Biochemist: How does the starting antibody Fv sit on its target, a Rap1a immunity protein domain-containing protein from Polynucleobacter?

Target: MITKSPLLLLLPLLIGTFASFNAWADLSIADYENKSKTQSTNTYLLGLSSGLNTANKALVNNKQVPLYCFPPYLKLSISDYREIIATGINEIADNPIKPNVDDILLKKLRKLYPCGYN

Starting design: VH: EVQLVQSGAEVKKPGASVKVSCKASGYTFTDYLIHWVRQAPGQGLEWIGYIFPEYGYTTYRRKFQGRVTMTADTSTSTVYMELSSLRSEDTAVYYCARDRRPKEPSYGLAYWGQGTLVTVSS VL: DVQVTQSPSSLSASVGDRVTITCRSSQSLLYPRGRQLLSWYLHKPGKAPQLLIYEASKRESGVPDRFSGSGSGTDFTLTISSLQPEDFATYYCQQVVYPPHTFGQGTKVEIK

A model of the two together, with the target as the first chain:
């Protein structure tokens, strides 16, 4: 009787790989604050905000509820994003486990600019 | 001059629906949020929600979700608020109101309709 | 939801009096670019509400200069420096940072 393939024995290893995947991509609060107002954090915020807005547009184009809904003509500058992040960091000052800056920004945008149903 | 003109008073029975209109003039209709606010007899002001007329996006206060629908007709510059499954506690004056400005939003409600009395009684 | 609480719930005053109404928010109302997104309204029975103050301290066009607003964060004040006969009304604050855009419970200003 032929036993199970070697690929089934590798399944626990792939699960471990997925856990590592979640830990490697994000900017911590400490790194963000240490590099505050530098070109590298400006570039990071440009990329982050552009990526979030593009994902929102994709949801709208697919007739889905976006992650957040800006009022008409609202344009946030990099300085505005820094203020929103700073407020979010202050709100979790007593939390022993700190989320990354992208999680903080998205959570704040969803609270400030929620979407309703059509 | 900015004006918001609402439809007239309504008397409804419990379980019915009411649809209040708010016709806007004096500005570019699709550029501004329209909010709805009500006041029941002897009570304070209560925010219901708002609509973006250009996109039809809405945000409702949770207690009204499932019963309230806001729509906009850009060809007539008119916003509608429909409230279904009416109860006696929905008896109130209903106001539409426009935000001061779209950019750099302040959400100050500078322009108000005259109000529409909706009475829910047997 | 962000709650806003006014104090007092009512007051009696005479023409010429200085009147002070406070509004306390359960969360900071700070918004980008240093704006405090709290509005004040005057409301009389049978009339639509009238915007007095926006962004905590900015007077709406056509509002008399006896009305002023101040405060930041969670604590805000509306002041009427010299009360006039047309000022006997109910006053509301409204936070407009986080939907739902909640109103305070109101402060009724009555003639003594």
């Amino acid at each position: 009787m032929i036993t199970k393939s070697p690929l089934l024995l590798l399944l626990p290893l792939l699960i471990g790989t997925f856990a590592s995947f979640n830990a490697w991509a994000d900017l911590s609060i400490a790194d963000y604050e240490n590099k505050s107002k530098t070109q590298s954090t400006n570039t990071y915020l440009l990329g982050l905000s552009s990526g979030l807005n593009t994902a929102n547009k994709a949801l709208v184009n697919n007739k889905q509820v976006p992650l957040y809904c800006f009022p008409p003509y609202l344009k946030l500058s990099i300085s505005d994003y820094r203020e929103i992040i700073a407020t979010g960091i202050n709100e979790i000052a007593d939390n022993p486990i700190k989320p990354n800056v992208d999680d903080i920004l998205l959570k704040k945008l969803r609270k400030l600019y929620p979407c309703g149903y059509n | 001059e900015v004006q918001l003109v609402q439809s007239g008073a309504e008397v409804k029975k419990p379980g019915a629906s009411v649809k209040v209109s708010c016709k806007a003039s004096g500005y570019t209709f699709t550029d501004y949020l329209i909010h709805w606010v009500r006041q029941a007899p002897g009570q304070g002001l209560e925010w219901i929600g708002y609509i973006f007329p250009e996109y039809g996006y809405t945000t409702y206060r949770r207690k009204f979700q499932g019963r309230v629908t806001m729509t906009a007709d850009t060809s007539t510059s008119t916003v509608y608020m429909e409230l279904s499954s009416l109860r006696s506690e929905d008896t109130a004056v209903y106001y539409c109101a426009r935000d001061r400005r779209p950019k750099e939003p302040s959400y100050g409600l500078a322009y108000w309709g005259q109000g529409t009395l909706v009475t829910v009684s047997s | 939801d962000v709650q806003v609480t006014q104090s007092p719930s009512s007051l009696s005053a005479s023409v010429g009096d200085r009147v002070t109404i406070t509004c306390r928010s359960s969360q900071s109302l700070l918004y980008p670019r240093g704006r405090q997104l709290l509005s004040w309204y005057l409301h009389k029975p049978g009339k639509a509400p009238q915007l007095l103050i926006y962004e905590a301290s900015k007077r709406e066009s056509g509002v008399p200069d006896r009305f002023s607003g101040s405060g930041s964060g969670t604590d805000f004040t509306l002041t009427i420096s010299s009360l006039q006969p047309e000022d006997f009304a109910t006053y509301y604050c409204q936070q407009v940072v986080y939907p739902p855009h909640t109103f305070g419970q109101g402060t009724k200003v009555e003639i003594k």

Structural biologist: Every structure and binding change here is computed, not measured. Numbering runs sequentially along each chain. The heavy chain covers the target's Cys69–Tyr73 loop and reaches its C-terminal tail. The light chain's CDR-L1 and CDR-L3 lie against the target helices bearing Asp80 and Lys111.

Biochemist: What happens with heavy-chain Tyr57→Thr + light-chain Tyr98→Ile?

Structural biologist: Heavy-chain Tyr57 rests on target Cys69, while light-chain Tyr98 hydrogen-bonds to target Lys108 and lies against Lys111 and Leu112. The modelled interaction gets much weaker, and no reliable pose emerges. Losing either ring could be responsible.

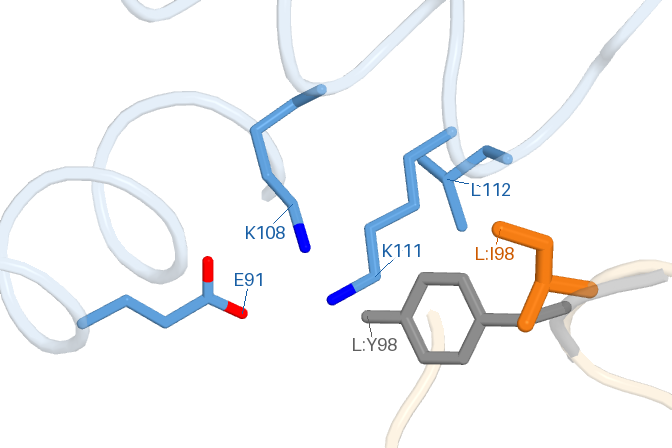
Light-chain Tyr98→Ile is overlaid on the earlier pose, old side chain gray and new orange, with target Glu91, Lys108, Lys111 and Leu112 in blue. The close-ups each come from a single predicted structure, whose polar contacts are dashed; the text goes by what most predictions agree on, which may be fewer bonds.

Biochemist: And heavy-chain Leu33→Tyr?

Structural biologist: This CDR-H1 leucine touches target Pro72. The substitution is predicted to stabilize the complex greatly and enters the working design. The tyrosine only grazes target Pro71 and Pro72, but heavy-chain Phe52 and Glu54 now engage target Tyr73 in place of heavy-chain Asp31, and heavy-chain Tyr55 meets Pro72. The larger ring probably helps by reseating its neighbours.

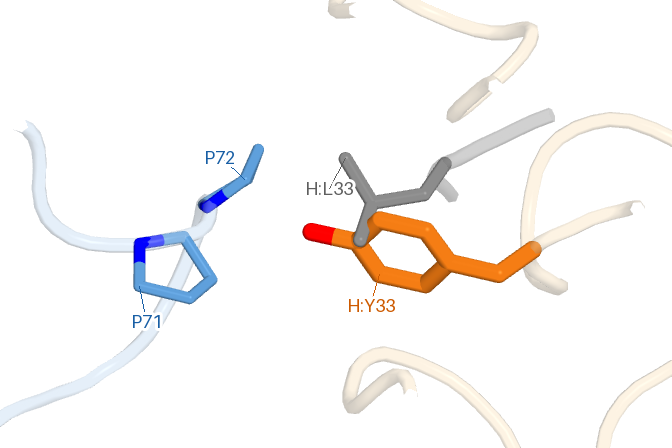
Heavy-chain Leu33→Tyr is shown with target Pro71 and Pro72.

Biochemist: What about light-chain Pro32→Met + Tyr98→His?

Structural biologist: The CDR-L1 proline sits against target Asp80, Glu83 and Ile84, and the CDR-L3 tyrosine against Lys108, Lys111 and Leu112. This design's modelled interaction is far weaker. Both replacements keep those partners, and methionine adds target Leu76, so the contacts don't explain the loss.

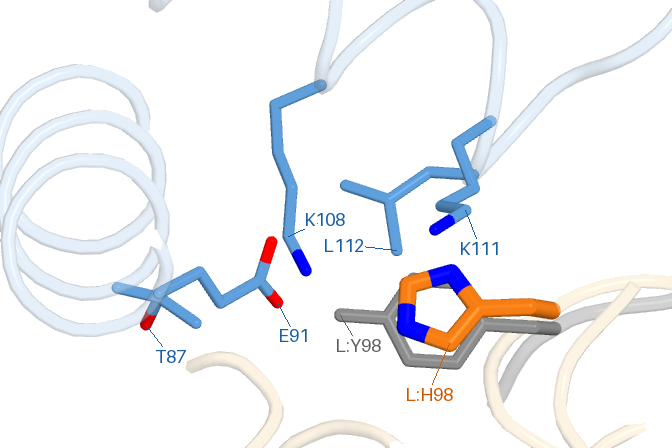
Light-chain Tyr98→His appears among target Glu91, Lys108, Lys111 and Leu112.

Biochemist: How does heavy-chain Gly56→Asn fare?

Structural biologist: This CDR-H2 glycine has no lasting contact with the target. The modelled interaction gets stronger, so the substitution stays. Asparagine has none either, but neighbouring heavy-chain Tyr55 now reaches target Tyr73, suggesting an effect on loop shape.

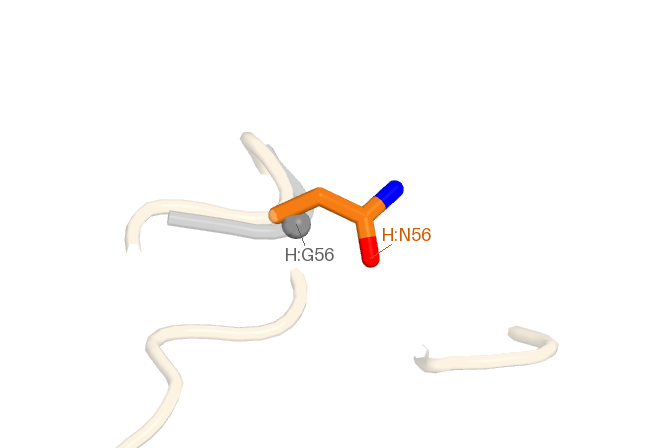
Heavy-chain Gly56→Asn is shown with no target residue near enough to draw.

Biochemist: And light-chain Tyr98→Asp + Pro99→Leu?

Structural biologist: The tyrosine now hydrogen-bonds to target Glu91 as well as Lys108. The proline rests on target Pro114, its backbone bonded to Asn118. The pair is predicted to destabilize the complex severely, leaving no dependable pose. A carboxylate near Glu91 and a loosened CDR-L3 are both plausible causes.

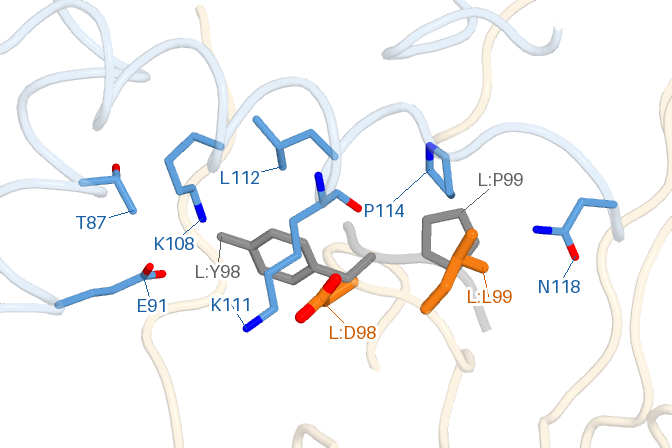
Light-chain Tyr98→Asp + Pro99→Leu is drawn with target Glu91, Lys108, Pro114 and Asn118.

Biochemist: What does light-chain Pro99→Trp do?

Structural biologist: It replaces that same proline beside target Pro114 and Asn118. The modelled interaction weakens sharply, and the antibody cannot be placed with confidence. The indole may be too bulky, or the loop may need proline's rigidity.

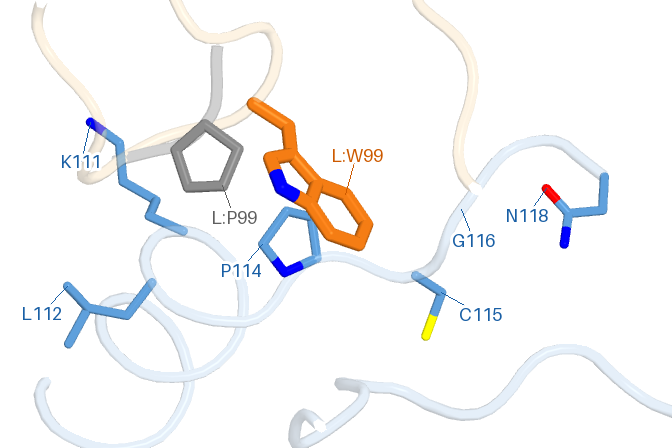
Light-chain Pro99→Trp appears beside target Leu112, Pro114 and Asn118.

Biochemist: And light-chain Pro99→Arg?

Structural biologist: Again the proline's partners are target Pro114 and Asn118. A large destabilization is predicted. Arginine touches Pro114 and bonds to its backbone, but heavy-chain hydrogen bonds to target Cys69, Gly116 and Tyr117 disappear. A larger residue here seems to disturb the heavy chain's fit too.

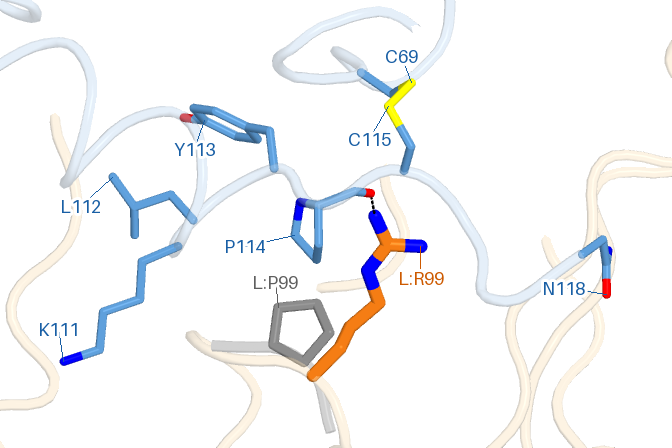
Light-chain Pro99→Arg is shown with target Cys69, Pro114 and Asn118.

Biochemist: What about light-chain Arg33→Asp?

Structural biologist: This CDR-L1 arginine forms a salt bridge with target Asp80, and its backbone bonds to Glu83. Reversing the charge makes the modelled interaction much weaker. Aspartate scarcely reaches Asp80, and this acidic patch probably repels it.

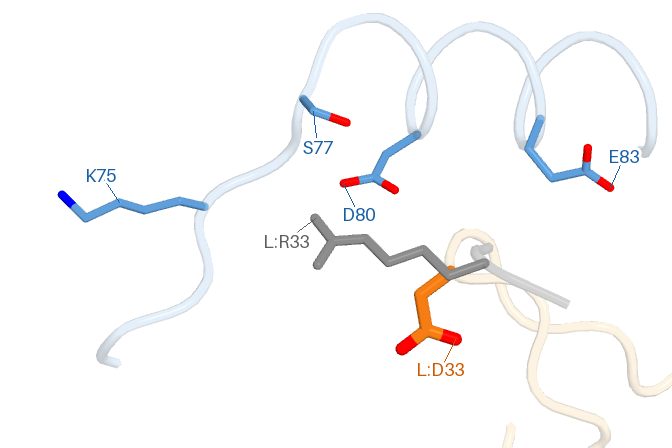
Light-chain Arg33→Asp is drawn near target Lys75, Ser77, Asp80 and Glu83.

Biochemist: How about heavy-chain Thr59→Asn + light-chain Tyr98→Arg?

Structural biologist: The threonine brushes target Pro114 and Gly116, while the tyrosine bridges Glu91 and Lys108. Together the substitutions are predicted to destabilize the complex greatly, with no trustworthy pose. Arginine may sit poorly beside target Lys108 and Lys111, though its effect isn't isolated.

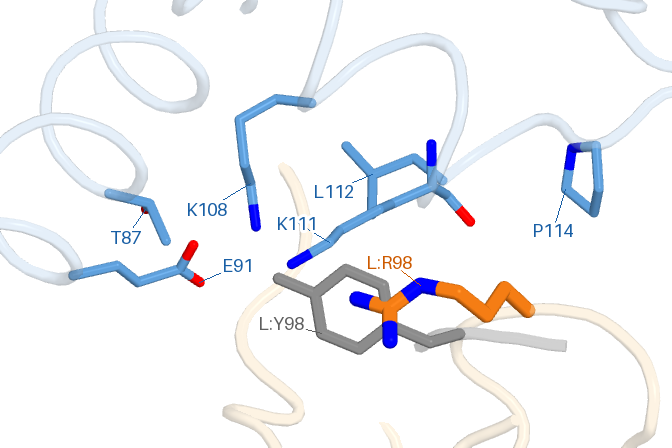
Light-chain Tyr98→Arg appears with target Glu91, Lys108, Lys111 and Leu112.

Biochemist: And heavy-chain Tyr57→Ile?

Structural biologist: In the working design, this CDR-H2 tyrosine bonds to the backbone of target Cys69 and covers Pro71 and Pro72. The modelled interaction is essentially unchanged, and tyrosine stays. Isoleucine keeps only the Pro72 contact, so some hydrophobic packing may suffice.

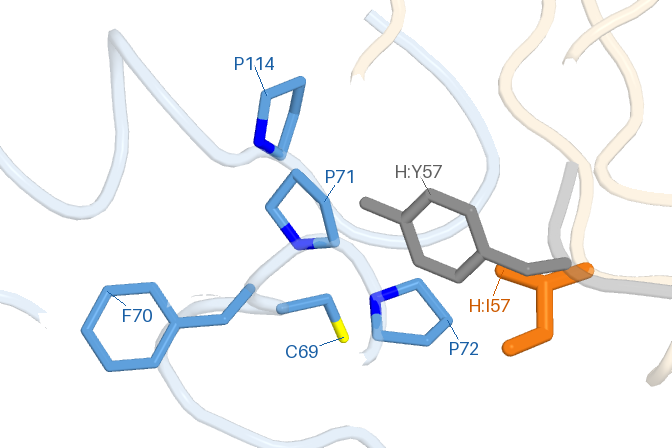
Heavy-chain Tyr57→Ile is shown beside target Cys69, Phe70, Pro71 and Pro72.

Biochemist: What comes of heavy-chain Glu54→Leu + Tyr57→Arg?

Structural biologist: The glutamate hydrogen-bonds to target Tyr73, and the tyrosine lies along Cys69, Pro71 and Pro72. The modelled interaction gets weaker. Arginine finds the backbone of target Phe70, but leucine hardly meets Tyr73, which also loses heavy-chain Phe52 and Tyr55. A looser hold on that ring may be the cost.

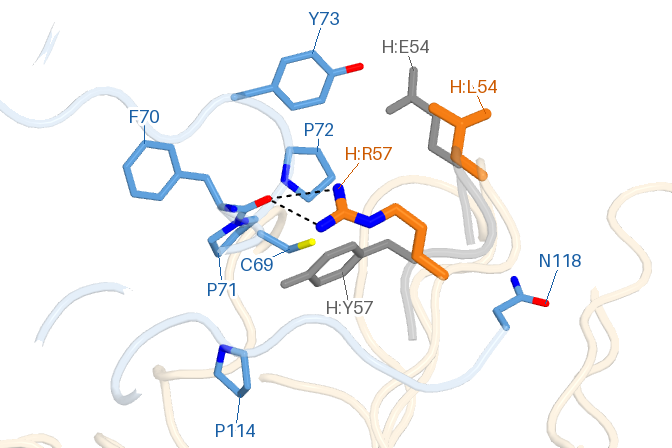
Heavy-chain Glu54→Leu + Tyr57→Arg is drawn along target Cys69 through Tyr73.

Biochemist: And heavy-chain Glu54→Arg?

Structural biologist: Replacing only this partner of target Tyr73 is predicted to destabilize the complex. Arginine keeps a hydrogen bond to Tyr73, yet some heavy-chain framework contacts with target Tyr117 and Asn118 vanish. Perhaps accommodating the longer side chain shifts the antibody along the tail.

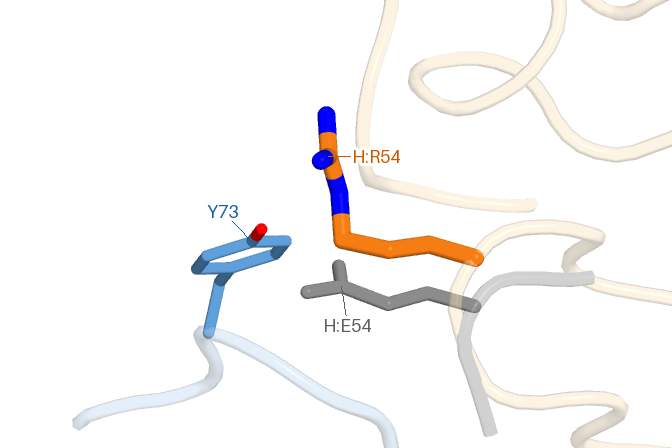
Heavy-chain Glu54→Arg appears next to target Tyr73.

Biochemist: What about heavy-chain Tyr55→Ser + light-chain Pro32→Leu?

Structural biologist: The tyrosine contacts target Pro72 and Tyr73, and the proline Asp80, Glu83 and Ile84. The modelled interaction strengthens, and both substitutions join the working design. Serine just skims Pro72, leucine keeps proline's partners, and heavy-chain Tyr57 gains target Phe70. Leucine may fit the helix better, or serine may let CDR-H2 settle; the two can't be separated.

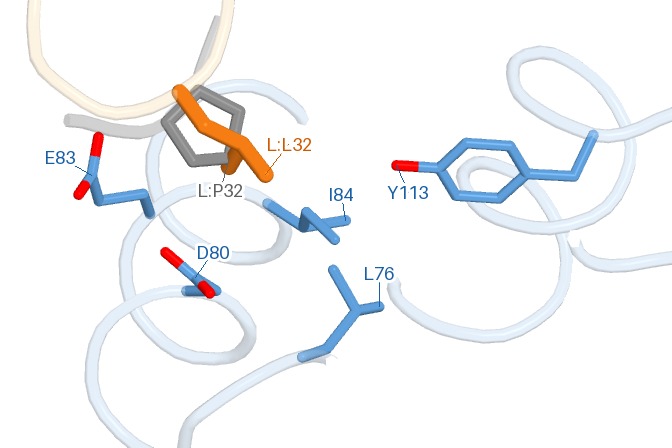
Light-chain Pro32→Leu is shown with target Leu76, Asp80, Glu83 and Ile84.

Biochemist: How does light-chain Arg33→Lys fare?

Structural biologist: Arginine pairs with target Asp80 and bonds through its backbone to Glu83. Predicted stability is about the same, so arginine remains. Lysine reproduces both contacts, suggesting that positive charge is what counts.

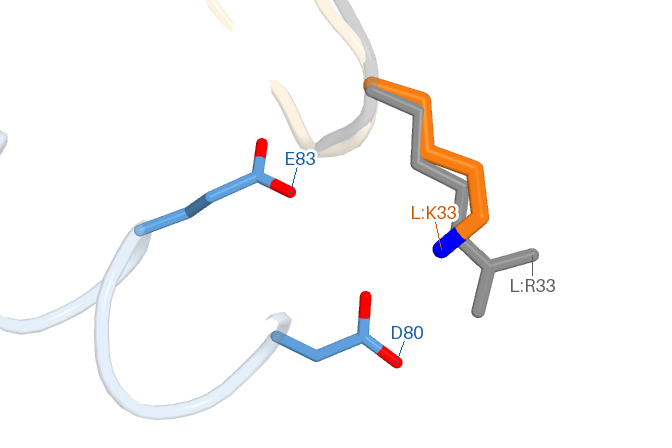
Light-chain Arg33→Lys is drawn with target Asp80 and Glu83.

Biochemist: And heavy-chain Lys103→Leu + light-chain Pro99→Phe?

Structural biologist: The CDR-H3 lysine leans on target Tyr73, while the proline meets Pro114 and Asn118. The modelled interaction weakens. Leucine still touches Tyr73 and phenylalanine Pro114, but the backbone bond to Asn118 goes, as do heavy-chain bonds to target Cys69 and Gly116. The resemblance to light-chain Pro99→Arg tentatively implicates the lost proline.

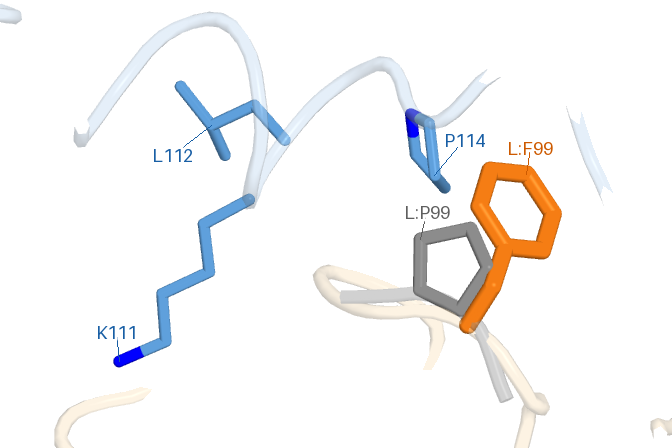
Light-chain Pro99→Phe appears beside target Lys111, Leu112 and Pro114.

Biochemist: What does light-chain Pro100→Ser do?

Structural biologist: This CDR-L3 proline rests against target Asn118. Serine is predicted to destabilize the complex. It makes no lasting contact, and heavy-chain Tyr57 and Tyr60 lose hydrogen bonds to the target backbone. Proline may brace the tail where both chains meet it.

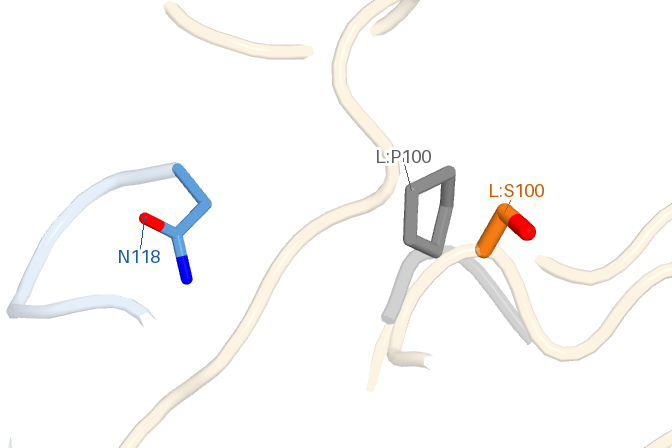
Light-chain Pro100→Ser is shown with target Asn118.

Biochemist: And light-chain Leu32→Tyr + Arg33→Ser?

Structural biologist: Leucine lies on target Asp80, Glu83 and Ile84, and arginine pairs with Asp80. The modelled interaction gets far weaker. Tyrosine adds target Leu76, but serine merely grazes Glu83. The missing salt bridge is a likely cause, though tyrosine's bulk could contribute.

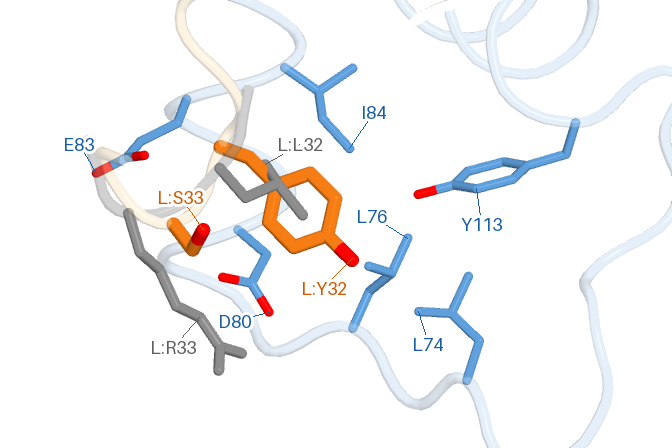
Light-chain Leu32→Tyr + Arg33→Ser is drawn with target Leu76, Asp80, Glu83 and Ile84.

Biochemist: Which design comes out best overall?

Structural biologist: The one carrying heavy-chain Leu33→Tyr + Tyr55→Ser + Gly56→Asn and light-chain Pro32→Leu. Its interface is confidently predicted, and its modelled interaction is much stronger than the starting design's.

Final design: VH: EVQLVQSGAEVKKPGASVKVSCKASGYTFTDYYIHWVRQAPGQGLEWIGYIFPESNYTTYRRKFQGRVTMTADTSTSTVYMELSSLRSEDTAVYYCARDRRPKEPSYGLAYWGQGTLVTVSS VL: DVQVTQSPSSLSASVGDRVTITCRSSQSLLYLRGRQLLSWYLHKPGKAPQLLIYEASKRESGVPDRFSGSGSGTDFTLTISSLQPEDFATYYCQQVVYPPHTFGQGTKVEIK

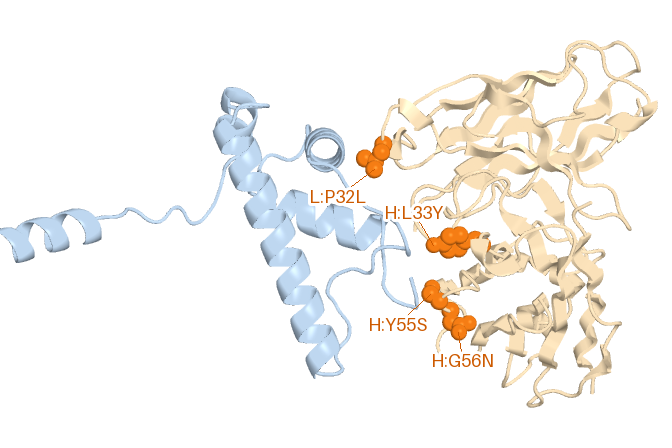
The final complex shows the target in pale blue and the binder in pale orange, with substituted side chains as orange spheres.

Biochemist: So what does this target want from a binder?

Structural biologist: On the helices, the predictions favor arginine or lysine at light-chain 33, facing target Asp80. They also favor light-chain Tyr98, which combines hydrogen bonds to target Glu91 and Lys108 with packing against Lys111 and Leu112, although it is only ever replaced alongside another residue. At the tail, they favor compact, rigid light-chain Pro99 and Pro100, with heavy-chain Tyr60 and Arg62 pairing with the target backbone.

Around target Pro72 and Tyr73, the preference is for heavy-chain Tyr33, Glu54 and Asn56, with tyrosine or isoleucine at heavy-chain 57. Residues making little direct contact can matter there, apparently by positioning others. The predictions argue against an acid facing target Asp80, arginine at heavy-chain 54, large side chains at light-chain 99 and serine at light-chain 100.